# Side-chain replacements in a nanobody against a HicB-like antitoxin

The target was a HicB-like antitoxin domain protein from Cyanobacteriota, possibly one domain of a longer chain: MKYSILIQWSEEDKTYIASLPEWGKYAQTHGESYEEALENAKQVLADLVYAYEEMGKPLPQLQNLQTI

The starting binder was a 126-residue nanobody: EVQLVESGGGLVQPGGSLRLSCAASGRTISDLVLAWYRQAPGKGRELVAGILTGDLIIYADSVKGRFTISRDNAKNTLYLQMNSLRPEDTAVYYCAAGEKDRDIGGGPTTERYPYWGQGTLVTVSS

Modelled complex:
């Protein structure tokens, strides 16, 4: 899979937040470390791909970094 | 072993509402990923709404804004609130569940939801 995962520390929640930006603002999970947040995000991503296919929805377009 | 039993289906006029329930036993639903599927006559089943890993909630575009998935962990029950019903919502609705932790290997597995209820019929007709 080539979708993005963004991991950021949240001082408010005292946890690492993993976001899946191609999948919308509510596509997030968390973990107690970068590694845990990453693993949880990979599970969420797999579930999203499966669910989109089961709903007959096209997968989101990839977000790529743009170099100026 | 997980047992799932749906209820709350019935006949309703267009614009009406129904609330489906799915009582689970054998496992605590907080340990599961959960889904509502539907199958219209002569068609394949489709995912309508789900509570995915990480408690992420998703909806099919055809029901977004009209249907609400929820769960009550104390009652071990999954719900689907269906508002503004349309004739095209007519189907047998199935509750489905799967393990939160699964081996995702190099891609999706062929079976995400091994546990299924018997279905409850929803008919939307004027």

The site was mainly a helix running from about Asn40 to Met55 of the target. At its middle, target Asp47 formed salt bridges with the binder's CDR3 residues Arg102 and Arg112 and hydrogen-bonded to its CDR2 residue Thr53. The binder's framework met target Ala51, Glu54, Met55 and the loop residue Lys57. Numbering is sequential along each chain and follows no antibody scheme.

Every structure and effect described here was computed, and none was measured. Each candidate was built on the best design so far, called the reference, and compared with it.

## E111N

Binder Glu111, in CDR3, had no consistent partner on the target. Replacing it with asparagine gave a predicted gain, and this candidate became the reference. Asn111 only grazed target Tyr50, while binder Leu52 picked up packing against target Ala51. Removing a negative charge near an acidic helix may have helped, since the new side chain did little directly.

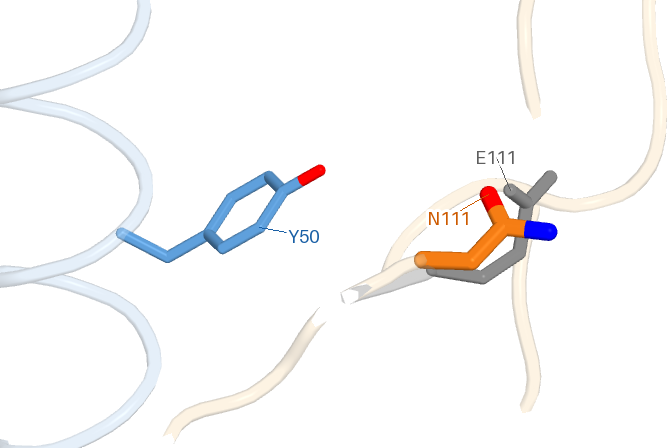
E111N beside target Tyr50, with the old side chain in gray, the new one in orange and the target in blue. Throughout, dashed lines are the polar contacts of just the one model drawn; the text counts only contacts that most of the models share.

## I104Y/T110M

In the binder's CDR3, Ile104 lay against target Lys42, Gln43 and Ala46, and Thr110 brushed target Tyr50. The double replacement came out behind in the prediction and was dropped. Neither new side chain held a contact, and binder Arg102 lost its backbone hydrogen bond to target Gln43 while gaining packing on Ala46. Tyrosine may have been too bulky for that patch, but the replacements were not tested separately.

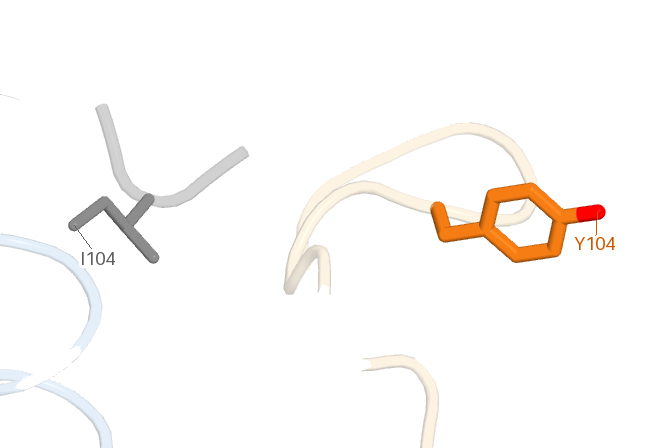
I104Y, with the old binder superimposed on the new pose.

## N111V

Valine took the place of binder Asn111, the CDR3 residue at the edge of target Tyr50. The result was a large predicted loss, so asparagine stayed. The binder could no longer be placed reliably on the target. So light a contact does not explain this, though a nonpolar, beta-branched residue may disturb a loop shape that both glutamate and asparagine allow.

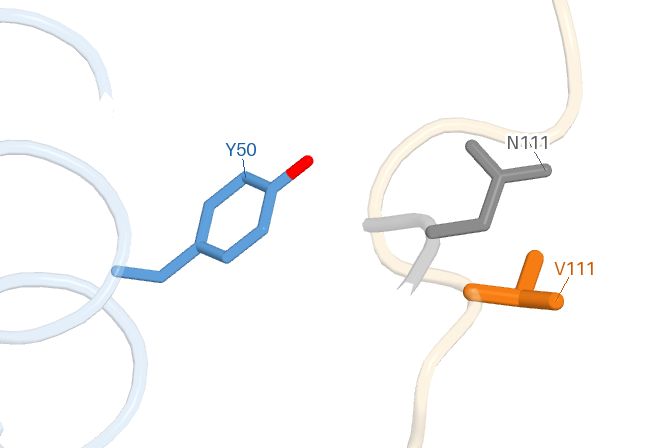
N111V, shown with target Tyr50.

## I58S

Binder Ile58, in CDR2, rested on target Ala51, Tyr52 and Met55. Serine here was predicted to weaken binding greatly and was not kept. No dependable binding geometry emerged, probably because a small hydroxyl side chain is a poor cover for this nonpolar patch.

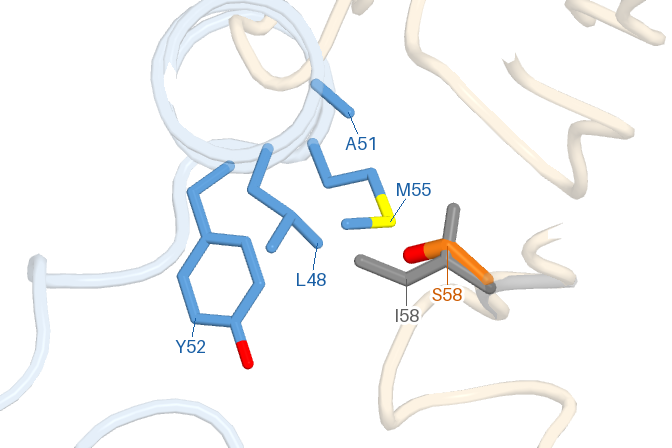
I58S overlaid on the reference pose, with target Leu48, Ala51, Tyr52 and Met55.

## L56V

This replacement shortened binder Leu56, a CDR2 residue touching target Ala27 and Leu48. The prediction was essentially unchanged, and the reference kept leucine. Val56 leaned on target Val44 instead, while binder Leu47 lost a main-chain hydrogen bond with target Glu54 and binder Leu52 left target Ala51. The new hydrophobic contact may have roughly offset those given up.

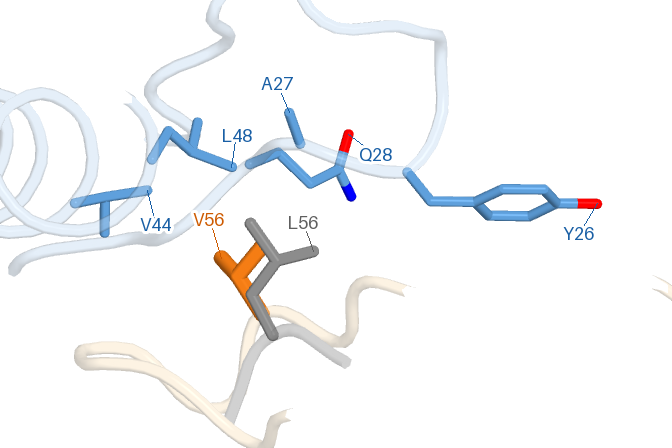
L56V among target Tyr26, Ala27, Gln28, Val44 and Leu48.

## D101W

Binder Asp101, in CDR3, made only glancing contact with target Gln43. With tryptophan there, the candidate came out behind in the prediction and was set aside. Trp101 packed against target Glu39, Asn40 and Gln43, but farther along, binder Leu47 lost its main-chain bond to target Glu54, and binder Leu52 and Asp61 lost packing on target Ala51 and Lys57, respectively. Added bulk at one end of the helix may have eased the binder off the other.

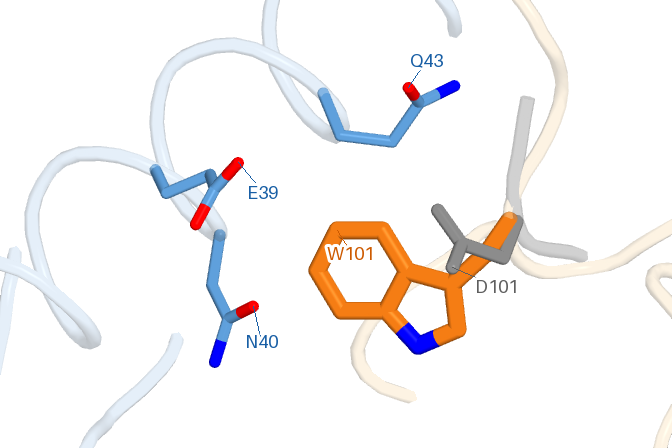
D101W with target Glu39, Asn40 and Gln43.

## L52W/L56V

Both positions lie in the binder's CDR2, where Leu52 sat on target Asp47, Leu48 and Ala51, and Leu56 on target Ala27 and Leu48. A large predicted loss followed, leaving the reference as it was. The complex was too uncertain for its contacts to be read. Because L56V alone had been neutral, suspicion falls on the tryptophan, alone or in combination, whose ring was probably too large for the center of the interface.

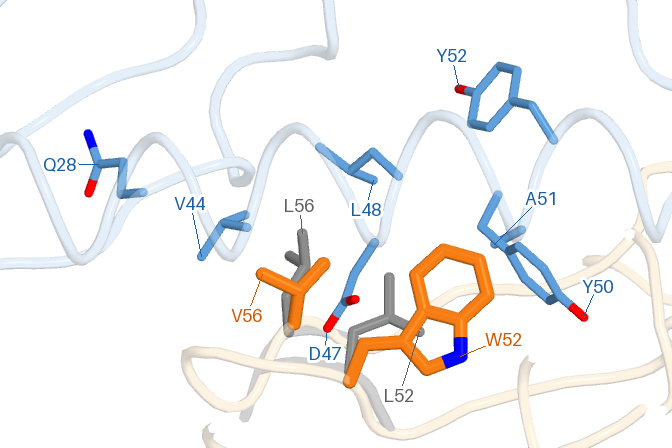
L52W/L56V laid onto the reference pose, with target residues including Val44, Asp47, Leu48 and Ala51.

## I58V

Valine trimmed one carbon from binder Ile58, the CDR2 side chain on target Ala51, Tyr52 and Met55. This candidate came out ahead in the prediction and became the reference, with E111N retained. Val58 packed only against target Met55, so extra contact cannot explain the gain. Taken with the serine result, it suggests that the position needs a nonpolar group and that a compact one fits more comfortably.

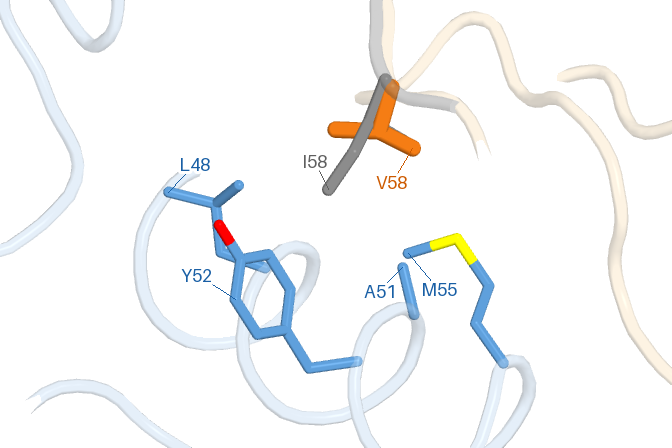
I58V facing target Leu48, Ala51, Tyr52 and Met55.

## T53S

Binder Thr53, in CDR2, touched target Gln43 and made both side-chain and backbone hydrogen bonds to target Asp47. Serine finished about level in the prediction and was not adopted. It preserved these interactions and also reached target Val44, so the threonine methyl group appeared to matter little.

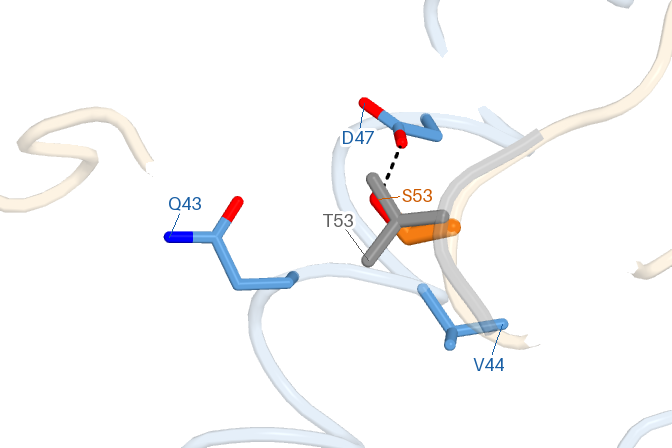
T53S with target Gln43, Val44 and Asp47.

## Y59R

Arginine replaced binder Tyr59, a CDR2 residue that skimmed target Met55 and Lys57. Binding was predicted to weaken sharply, and tyrosine was retained. No well-defined complex resulted, which the faint original contacts do not account for. A positive charge near target Lys57 may have been unfavorable, or the ring may have supported the binder's own structure.

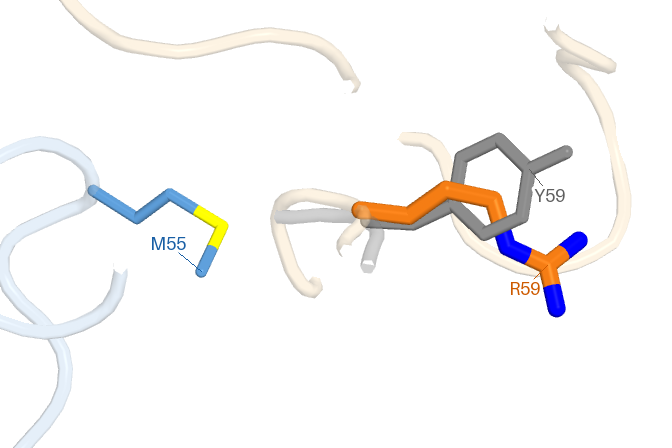
Y59R superimposed on the reference pose, near target Met55.

## R102N

Binder Arg102, in CDR3, made a salt bridge with target Asp47 and a backbone hydrogen bond to target Gln43. Changing it to asparagine brought a predicted loss, and the reference stood. Asn102 found no lasting contact, and binder Arg112 lost a backbone hydrogen bond to target Tyr50. Asparagine presumably lacked both the reach and the charge to engage the aspartate.

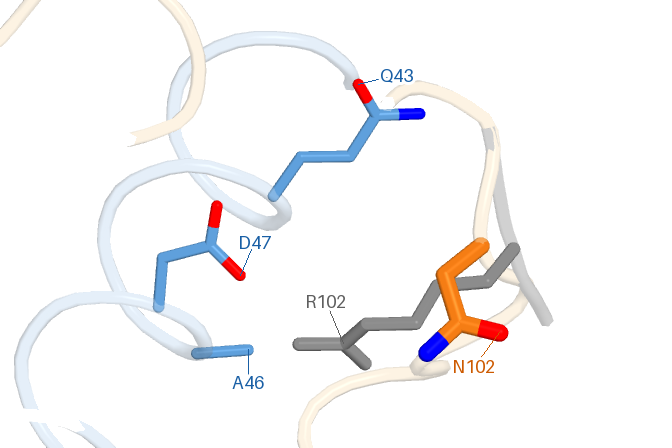
R102N with target Gln43, Ala46 and Asp47.

## I104L

Binder Ile104, the CDR3 residue covering target Lys42, Gln43 and Ala46, was exchanged for its isomer. The prediction hardly moved, so isoleucine remained. Leu104 covered the same residues, although the backbone hydrogen bond from binder Arg112 to target Tyr50 disappeared. This patch seemed to accept a medium aliphatic side chain with either branching.

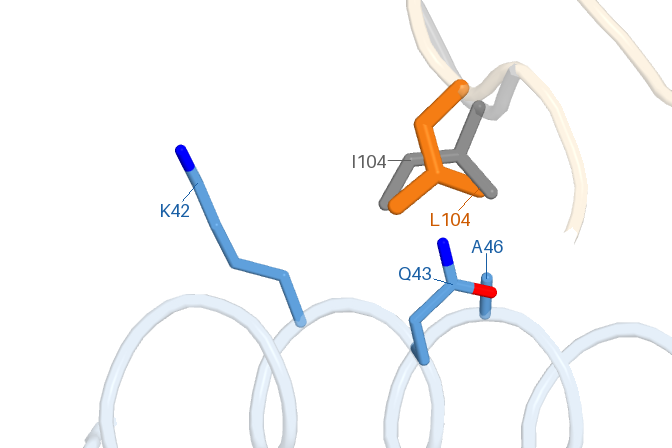
I104L against target Lys42, Gln43 and Ala46.

## I57L/K100P

Binder Ile57, in CDR2, had no persistent target contact, and binder Lys100, in CDR3, just reached target Gln43. The pair came out far behind in the prediction and was discarded. Neither new residue engaged the target, and binder Arg112 lost its backbone hydrogen bond to target Tyr50. That bond had also gone in the neutral I104L, so the contacts explain little. Proline may have distorted CDR3, but its effect was not isolated.

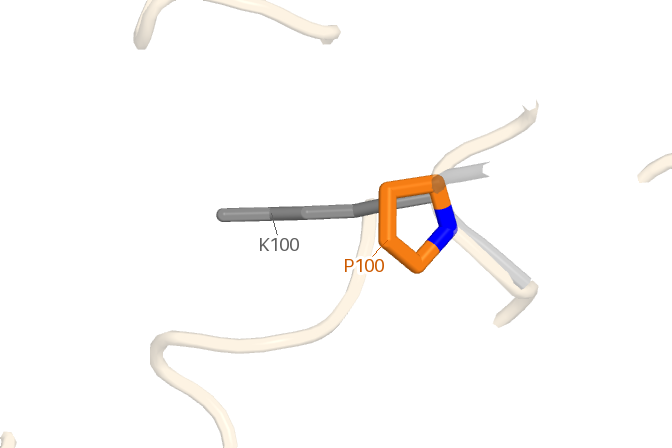
Close-up of the binder's K100P replacement.

## T53Y/L56V

In CDR2, binder Thr53 touched target Gln43 and hydrogen-bonded to Asp47, while binder Leu56 lay on target Ala27 and Leu48. Together the replacements were predicted to strengthen binding, and both entered the reference. Tyr53 gave up the side-chain bond to target Asp47 but kept the backbone one, hydrogen-bonded to target Asn40 and lay across Asn40, Gln43 and Val44. Val56 also met target Val44.

The ring's longer reach along the helix is a plausible source of the gain, as L56V had been neutral on an earlier reference. T53Y was never tried alone, however, and the smaller valine may have made room for it.

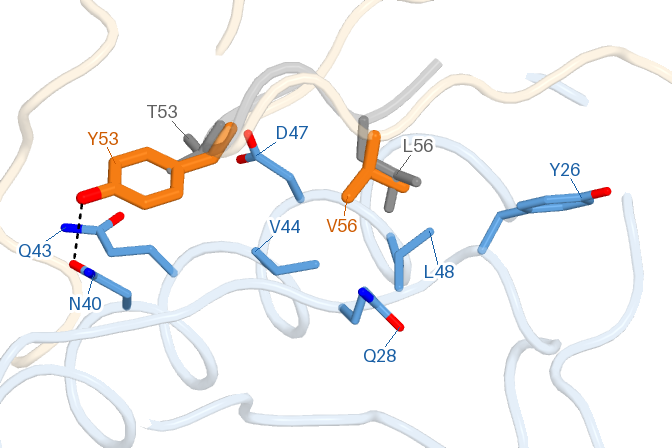
T53Y/L56V with target residues including Asn40, Gln43, Val44 and Asp47.

## Y113Q

Binder Tyr113, in CDR3, packed against target Tyr50. Glutamine produced a large predicted loss and was not carried forward. The binder's position became uncertain, perhaps because a flexible amide could not stand in for the packing between aromatic side chains.

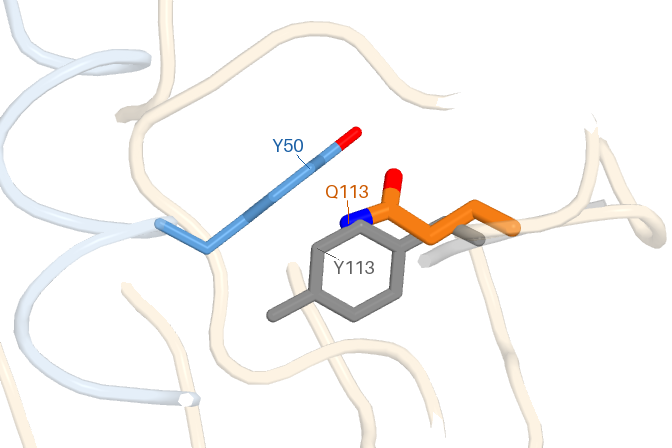
Y113Q overlaid on the reference pose, beside target Tyr50.

## L52R/R112T

Binder Leu52, in CDR2, contacted target Asp47, Leu48 and Ala51. Binder Arg112, in CDR3, formed a salt bridge with target Asp47 and met target Tyr50 through packing and a backbone hydrogen bond. This candidate fell far behind in the prediction, and the reference was unchanged. It yielded no trustworthy arrangement of the two chains. Burying a charge at position 52 or removing the salt bridge at 112 could each be responsible, and the pair cannot distinguish them.

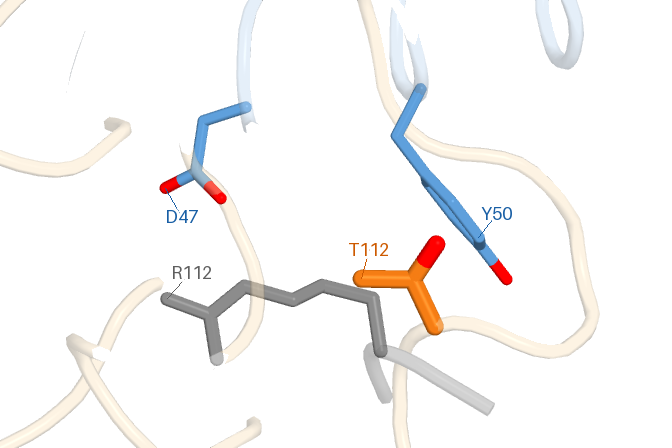
R112T laid onto the reference pose, with target Asp47 and Tyr50.

## The final design: T53Y/L56V/I58V/E111N

The best design overall had this sequence: EVQLVESGGGLVQPGGSLRLSCAASGRTISDLVLAWYRQAPGKGRELVAGILYGDVIVYADSVKGRFTISRDNAKNTLYLQMNSLRPEDTAVYYCAAGEKDRDIGGGPTTNRYPYWGQGTLVTVSS

It came out far ahead of the start in the prediction, and its interface was modelled with confidence.

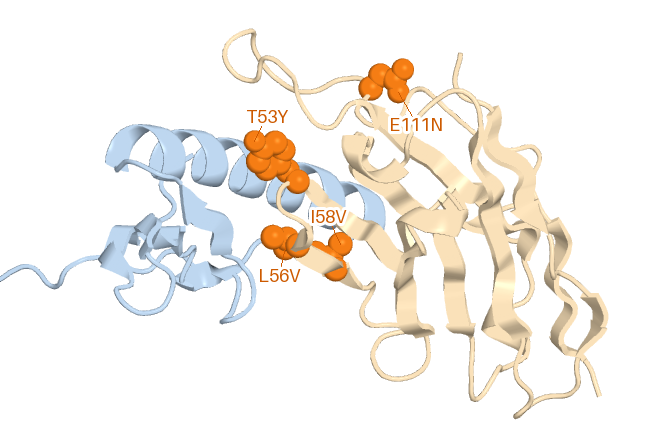
The whole final complex, with the target in pale blue, the binder in pale orange and the side chains that differ from the start as orange spheres.

## What this target wants from a binder

The predictions favor a binder that follows the length of the helix. At the center, they favor long, positive side chains at binder positions 102 and 112 for target Asp47, with binder Leu52 alongside and an aromatic residue at binder 113 against target Tyr50. Toward target Asn40 and Val44, they favor binder Tyr53 paired with Val56, with isoleucine or leucine at binder 104 nearby. At the other end, a compact nonpolar residue at binder 58 suits target Met55. The binder's framework residues Tyr37, Leu47, Ala60 and Asp61 also covered that end, around target Glu54, Met55 and Lys57, but were never varied.

The predictions argue against serine at binder 58, glutamine at 113, asparagine at 102 and tryptophan at 101. Less directly, because the evidence comes from paired replacements, they disfavor bulk or charge at 52, tyrosine at 104, threonine at 112 and proline at 100. Binder positions with little target contact also deserve care: the predictions preferred tyrosine to arginine at 59, and asparagine to glutamate or, above all, valine at 111.